Scientist: A phenylalanine sits midway along an exposed strand of our target, a beta-ketoacyl synthase N-terminal domain-containing protein from the PVC group.

The target is MSIEVIGCGWLTQDSYGSDKLNRSVEWASRTALRGIGKEDGLFAYPVKNFGRFPAIAQRVCYVTALALQDAGLEYAKGEKQDIGLLGMDEYGCEQANFDYFNDYVDGGRSMARANLFIYTLPSSPLAEAAVHFGLQGPLFYYRNQQASVGELMVTARRMIEDGQAQQVLVYELGSEIDRCFVVGDKG

The starting minibinder is MKFYDVKAEGEKIEIEGSNFPKEGITTLILFKGDSAAKVTVAKIADKDDGSSMYAVEIENLKPDGPPIDLTLSVDKKKDAVIIEVN

Modelled complex:
């Protein structure tokens, strides 16, 4: 088994592309700091409620479509694939996380507050992509983490070797460029 | 507030899908040494084989300390999320 990167999609506020297909295209309309909602033809079928997604979820959906196309992995409505998602976010509210931790310690560590959790998962960028693209493998997402993309690639290889997924999408989400790598068996 | 069946055995934590709260969301605060993390596990879909699809989010809670070192997996046969603290 030769597990490696078999496709990559990327985007910036001005352009998008993919590595294997050597694609580089300017957005049909200029992306705002909030989102990228104006590029027809990147999705095999319309993303439900796409215009209401947070900007980071819109970017994740676009870069996922580009990465899958670059890897030659097709998807369709109602079809599901054993593809996992592994991501990290270089941004976070470290002060808010620190305040939450201090509140938990001061509150006697009885339990986490459910209402703090509600705001992260219905709008999770990777979960929105998993639903649309039919990606049923494990989904792990690291926030405020100091792991490198290289460490995520090792994790992705292990997930595939352990039979948790047939491919894994590895996301690197940044301030200026977003990337999605498809990790899988070269075949 | 509901309790659910989260089993910790050594540094291995198992969250079984049949025991998720109705909201499908479980939040854990994990500590090891100078590391601390908020780990959020959500059931986001049911699968055709009778198991569930999960999302796991990990947030570092000690900004000037090391990240917590976790091994994460899904046990499809048990319909469970496994978290091992290394």
């Amino acid at each position: 088994m030769s597990i490696e990167v078999i496709g990559c999609g990327w985007l910036t506020q001005d352009s998008y592309g993919s590595d294997k297909l050597n694609r580089s295209v300017e957005w049909a309309s200029r992306t705002a700091l909030r989102g990228i909602g104006k590029e027809d033809g990147l999705f095999a079928y319309p993303v439900k409620n796409f215009g209401r997604f947070p900007a980071i979820a819109q970017r994740v959906c676009y870069v996922t479509a580009l990465a899958l196309q670059d890897a030659g992995l097709e998807y369709a409505k109602g079809e599901k694939q054993d593809i996992g998602l592994l991501g990290m976010d270089e941004y976070g509210c470290e002060q808010a996380n620190f305040d939450y931790f201090n509140d938990y310690v001061d509150g006697g560590r009885s339990m986490a507050r459910a209402n703090l959790f509600i705001y992260t998962l219905p709008s999770s960028p990777l979960a929105e992509a998993a639903v649309h693209f039919g990606l049923q493998g494990p989904l792990f997402y690291y926030r405020n983490q100091q792991a490198s993309v290289g460490e995520l690639m090792v994790t992705a290889r292990r997930m595939i070797e352990d039979g948790q997924a047939q491919q894994v999408l590895v996301y690197e989400l940044g301030s200026e460029i977003d990337r999605c790598f498809v990790v899988g068996d070269k075949g | 507030m509901k309790f659910y069946d989260v089993k910790a055995e050594g540094e291995k934590i198992e969250i079984e899908g049949s025991n998720f709260p109705k909201e499908g969301i479980t939040t854990l605060i994990l500590f090891k040494g100078d590391s601390a993390a908020k780990v959020t596990v959500a059931k986001i879909a049911d699968k055709d084989d009778g198991s569930s699809m999960y999302a796991v989010e990990i947030e570092n809670l000690k900004p000037d300390g090391p990240p917590i070192d976790l091994t994460l997996s899904v046990d499809k046969k048990k319909d469970a999320v496994i978290i091992e603290v290394n």

How do they meet?

Colleague: The binder's fifth strand pairs with target residues Leu139 to Arg143, while binder Val56 and Leu72 rest against that phenylalanine, Phe140. Every structure and binding outcome here comes from computation, not measurement.

Scientist: Binder Ile25 touches target Phe117, and binder Glu59 forms a salt bridge with target Arg143. Would I25W+E59D hurt the binder's grip?

Colleague: No, it is predicted to improve it. The pose shifts, and Trp25 reaches both Phe117 and target Tyr100, hydrogen-bonding to the latter. Asp59 keeps the bridge and adds a hydrogen bond to target Asn144. Either the larger ring or the shorter acid could be helping. Both mutations carry forward.

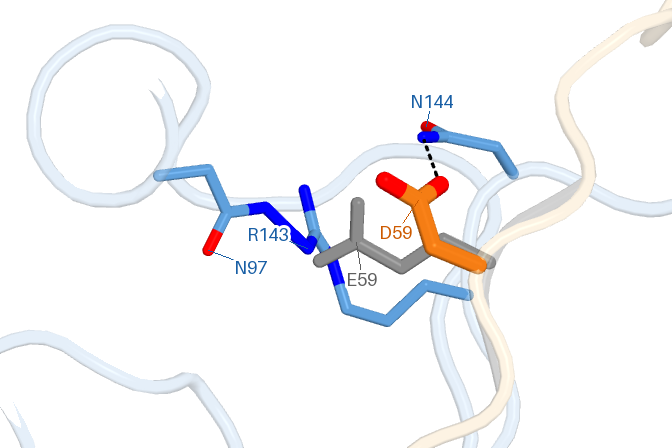
E59D near target Asn97, Arg143 and Asn144, with the old side chain gray, the new one orange and target residues blue. Throughout, dashed lines are the polar contacts of just the one model drawn; some don't hold up in repeat predictions, and the text doesn't count them.

Scientist: Binder Pro63 grazes target Asn144, and Leu72 lies against target Phe140. Would P63R+L72A make the binder better?

Colleague: Probably not; it looks far worse, with no reliable pose. Alanine may leave Phe140 poorly covered, or losing proline may loosen the loop.

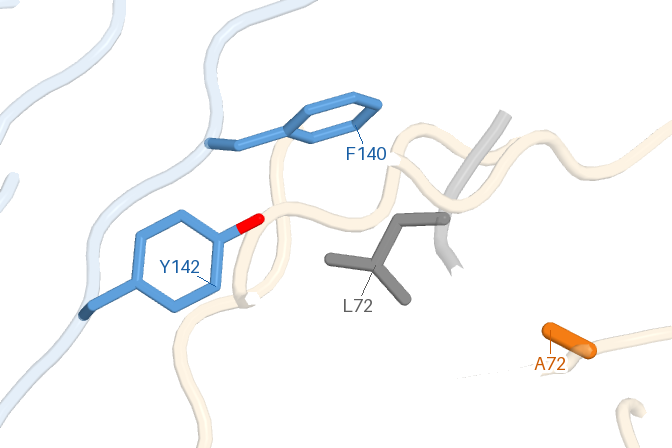
L72A beside target Phe140 and Tyr142.

Scientist: Trp25 contacts target Tyr100 and Phe117, while binder Lys76 bridges to target Asp82. Is W25L+K76Q worse at binding than the best design so far?

Colleague: Yes, it is predicted to be much worse, and its placement is uncertain. Leucine lacks the ring and its hydrogen-bond donor, and glutamine lacks the charge. Either loss could matter.

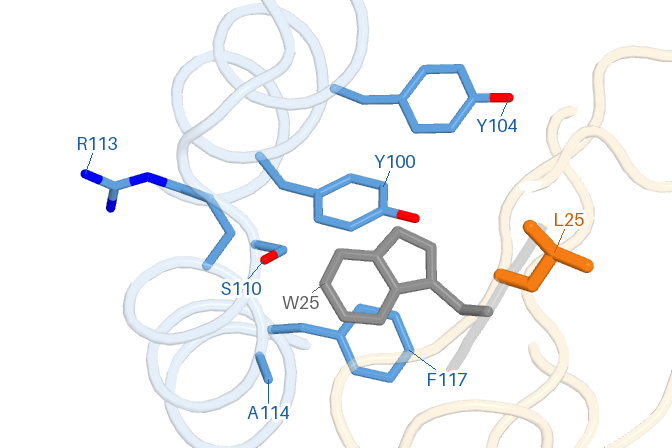
W25L near target Tyr100, Tyr104 and Phe117.

Scientist: Would L72R alone, replacing the leucine against target Phe140, hurt the grip?

Colleague: Yes, modelled binding weakens sharply. Arg72 finds no lasting contact and the binder shifts, losing the backbone bond from its Tyr54 to target Leu139 and the contact from its Val74 to target Pro138. A long, charged side chain probably suits this aromatic patch poorly, especially with target Arg158 nearby.

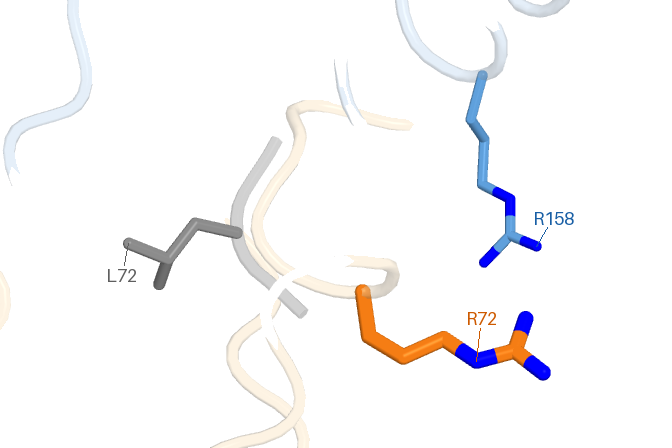
L72R with target Arg158.

Scientist: Binder Tyr54 and Ile58 both make backbone bonds to the target strand, and Ile58 also touches target Tyr142. Would Y54T+I58M improve things?

Colleague: Probably not; the prediction is far worse, with no dependable pose. Both replacements can still make backbone bonds, so I suspect side-chain packing. Methionine, for instance, is more flexible and favors strands less than isoleucine.

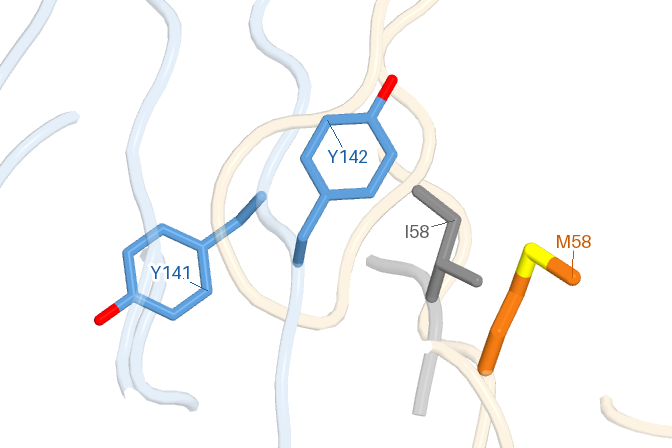
I58M beside target Tyr141 and Tyr142.

Scientist: Binder Phe3 touches target Tyr104, and binder Lys47 hydrogen-bonds to the backbone of target Gln136. Is F3I+K47E a worse binder than the best design so far?

Colleague: Yes, it is expected to be far worse. Glu47 gains a salt bridge to target Lys80, but Ile3 has no stable contact, and the shifted binder loses backbone bonds at Tyr54 and Asn60. A new charge pair apparently cannot offset fraying at both ends of the paired strand.

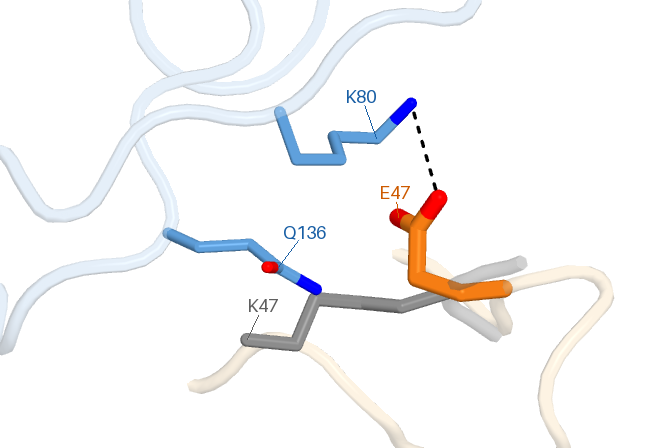
K47E with target Lys80 and Gln136.

Scientist: Would L72Q, again replacing the leucine on target Phe140, hurt the grip?

Colleague: No, predicted binding holds about steady. Gln72 still lies against Phe140, though the pose shifts and binder Lys47 loses its bond to target Gln136. Unlike arginine, glutamine is neutral and near leucine's size, which may explain the tolerance. With no clear gain, leucine stays.

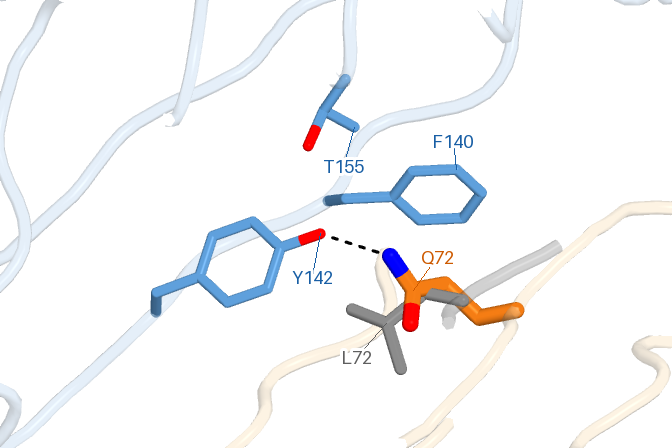
L72Q among target Phe140, Tyr142 and Thr155.

Scientist: Binder Met1 only brushes target Tyr100, while binder Glu57 touches target Pro122 and bridges to Arg143. Would M1I+E57Q make the binder better?

Colleague: Probably not; it looks much worse, and no convincing pose emerges. Glutamine keeps the shape but drops the charge beside Arg143. That is a plausible cause, though M1I could contribute.

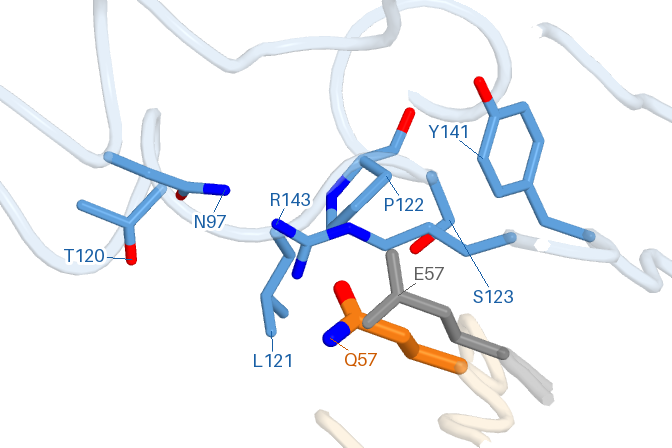
E57Q near target Pro122, Ser123 and Arg143.

Scientist: Val56 pairs with the target strand and touches Phe140, and Lys76 bridges to target Asp82. Does V56A+K76S bind worse than the best design so far?

Colleague: Yes, by a wide margin in the prediction, which leaves the pose unresolved. Alanine offers less surface and less strand preference, while serine cannot make a salt bridge. Their effects cannot be separated here.

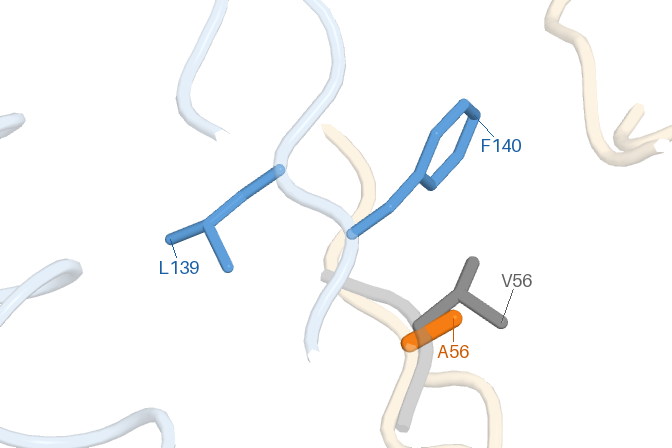
V56A beside target Leu139 and Phe140.

Scientist: Binder Ala55 sits against target Leu139, and Asp59 engages target Arg143 and Asn144. Would A55I+D59S hurt the grip?

Colleague: Yes, computed binding falls steeply, with no trustworthy pose. Isoleucine may crowd a space that fits alanine, and serine removes a negative charge facing Arg143.

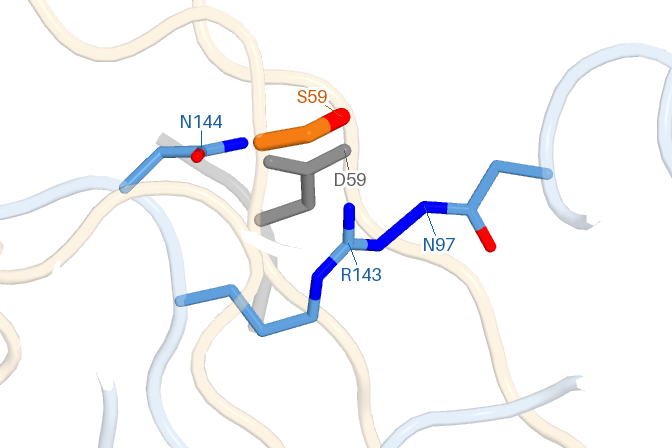
D59S near target Asn97, Arg143 and Asn144.

Scientist: Phe3 rests on target Tyr104, and Leu72 on target Phe140. Would F3R+L72I be an improvement?

Colleague: Probably not; it looks worse. Ile72 keeps the Phe140 contact, but Arg3 finds no steady partner, and binder Tyr54 loses its backbone bond as the pose shifts. Both variants that replace Phe3 lose the Tyr104 contact, suggesting the ring is useful, though each carries another mutation.

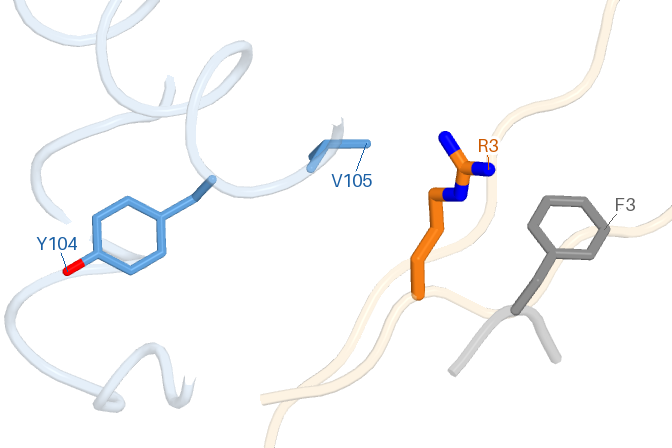
F3R beside target Tyr104 and Val105.

Scientist: Back to Met1, at the fringe of target Tyr100, and Glu57, paired with target Arg143. Is M1L+E57A worse than the best design so far?

Colleague: Yes, it is predicted to bind far worse and cannot be placed confidently. Alanine removes both the charge and most of the packing surface at 57, but again Met1 changes too.

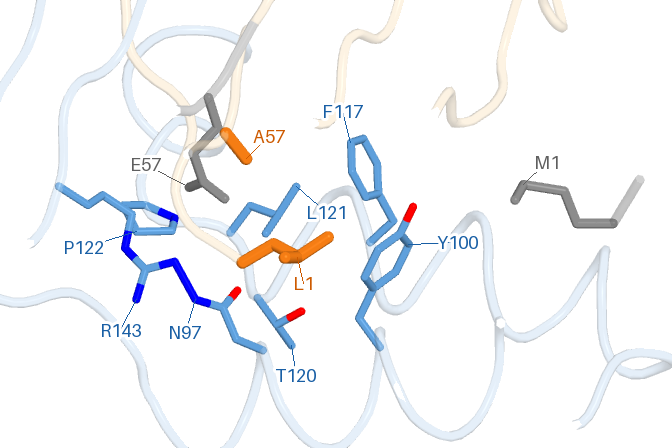
E57A and M1L near target Tyr100, Pro122 and Arg143.

Scientist: Trp25 meets target Tyr100 and Phe117, and Lys47 meets target Gln136. Would W25P+K47E hurt the grip?

Colleague: Yes, a large loss is expected, with no clear pose. Proline removes the ring and may disrupt the binder's own strand, while glutamate cannot donate lysine's hydrogen bond.

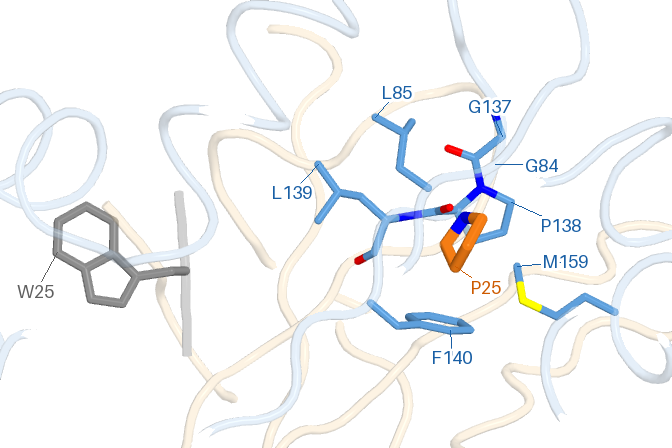
W25P, with target residues including Pro138, Leu139 and Phe140.

Scientist: Binder Thr40 has no regular target contact, and Glu57 lies by target Pro122 and Arg143. Would T40W+E57F make the binder better?

Colleague: Probably not; it looks far worse, and the pose is doubtful. Phenylalanine puts an uncharged ring in a partly polar spot, and tryptophan's bulk could cause trouble of its own.

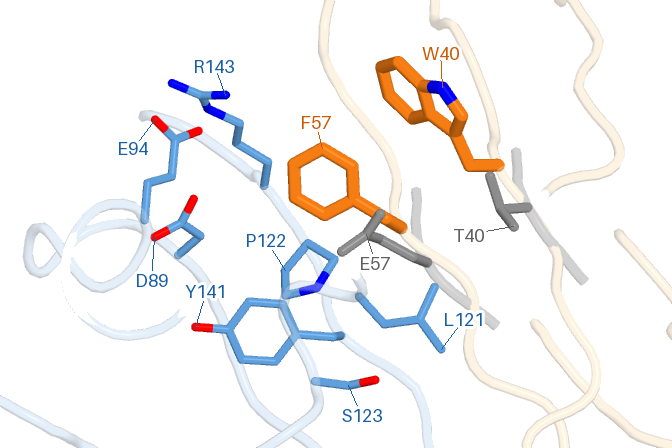
E57F and T40W, with target residues including Pro122, Ser123 and Arg143.

Scientist: Binder Ile13 makes no lasting target contact, while Glu57 has its bridge to target Arg143. Is I13V+E57D worse than the best design so far?

Colleague: No, it is predicted to be better. The pose shifts and Asp57 gives up that bridge, instead hydrogen-bonding to both the side chain and backbone of target Ser123. So the bridge itself seems dispensable, and a short acid may fit better. Val13 makes no contact but could act through the fold. Both mutations are kept.

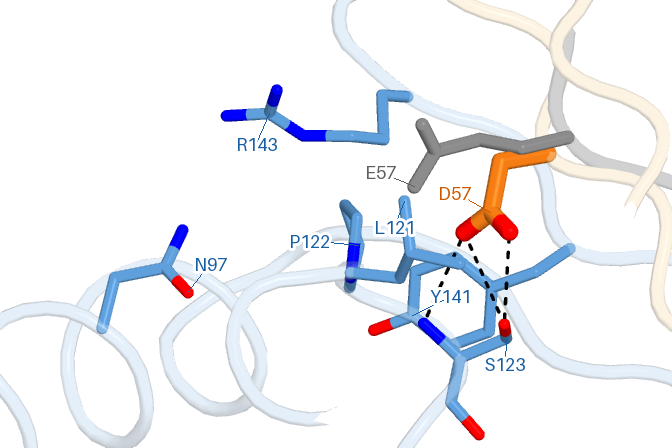
E57D near target Pro122, Ser123 and Arg143.

Scientist: Binder Asp46 has no steady partner on the target. Would D46E hurt the grip?

Colleague: No, modelled binding improves, and the mutation is kept. Glu46 has no steady partner either, and binder Asn60 stops touching target Gln145, so the contacts do not explain the gain.

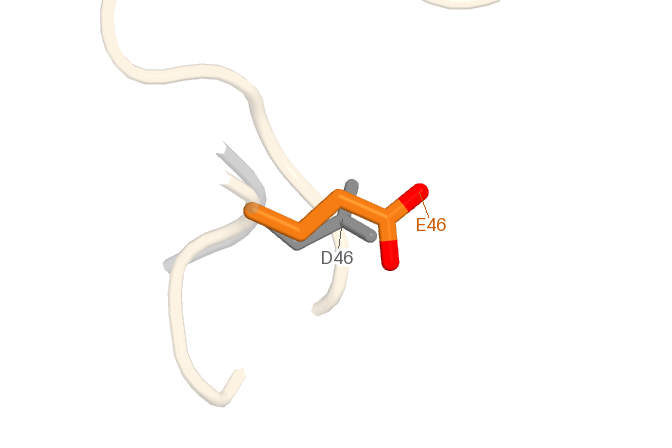
D46E, with no target residue close enough to be drawn.

Scientist: Which design comes out best overall?

Colleague: The one carrying I13V+I25W+D46E+E57D+E59D. It is predicted to bind far better than the start, with a confidently modelled interface.

Its sequence is MKFYDVKAEGEKVEIEGSNFPKEGWTTLILFKGDSAAKVTVAKIAEKDDGSSMYAVDIDNLKPDGPPIDLTLSVDKKKDAVIIEVN

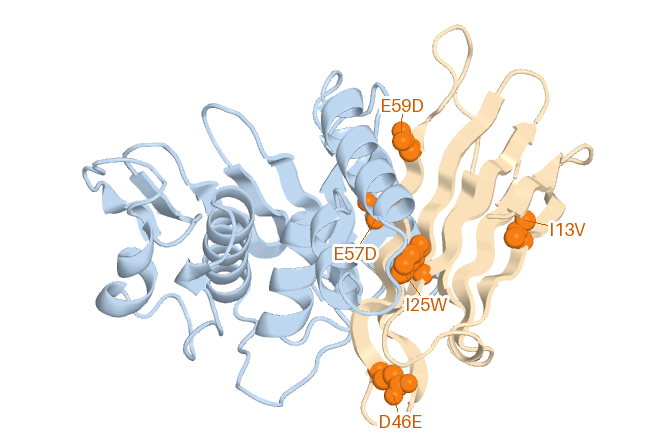
The final complex, with the target pale blue, the binder pale orange and the side chains that differ from the start as orange spheres.

Scientist: What does this target want from a binder?

Colleague: The predictions favor unbroken backbone pairing, through binder Tyr54, Val56, Ile58 and Asn60, with the target's Leu139 to Arg143 strand. Along it, they favor small Ala55 against target Leu139, branched hydrophobic residues at 56 and 58 against Phe140 and Tyr142, and short acids at 57 and 59 for Ser123 and Arg143. Binder position 72 suits a neutral, medium-sized side chain over Phe140, either leucine or glutamine.

Around that core, they favor binder Trp25 against target Phe117, though its Tyr100 bond is absent from the final model, and lysines at 47 and 76 for target Gln136 and Asp82. They argue against arginine at 72 and, less firmly because those mutations come in pairs, against removing the acids or lysines, shrinking Val56, enlarging Ala55, or losing the rings at 3 and 25.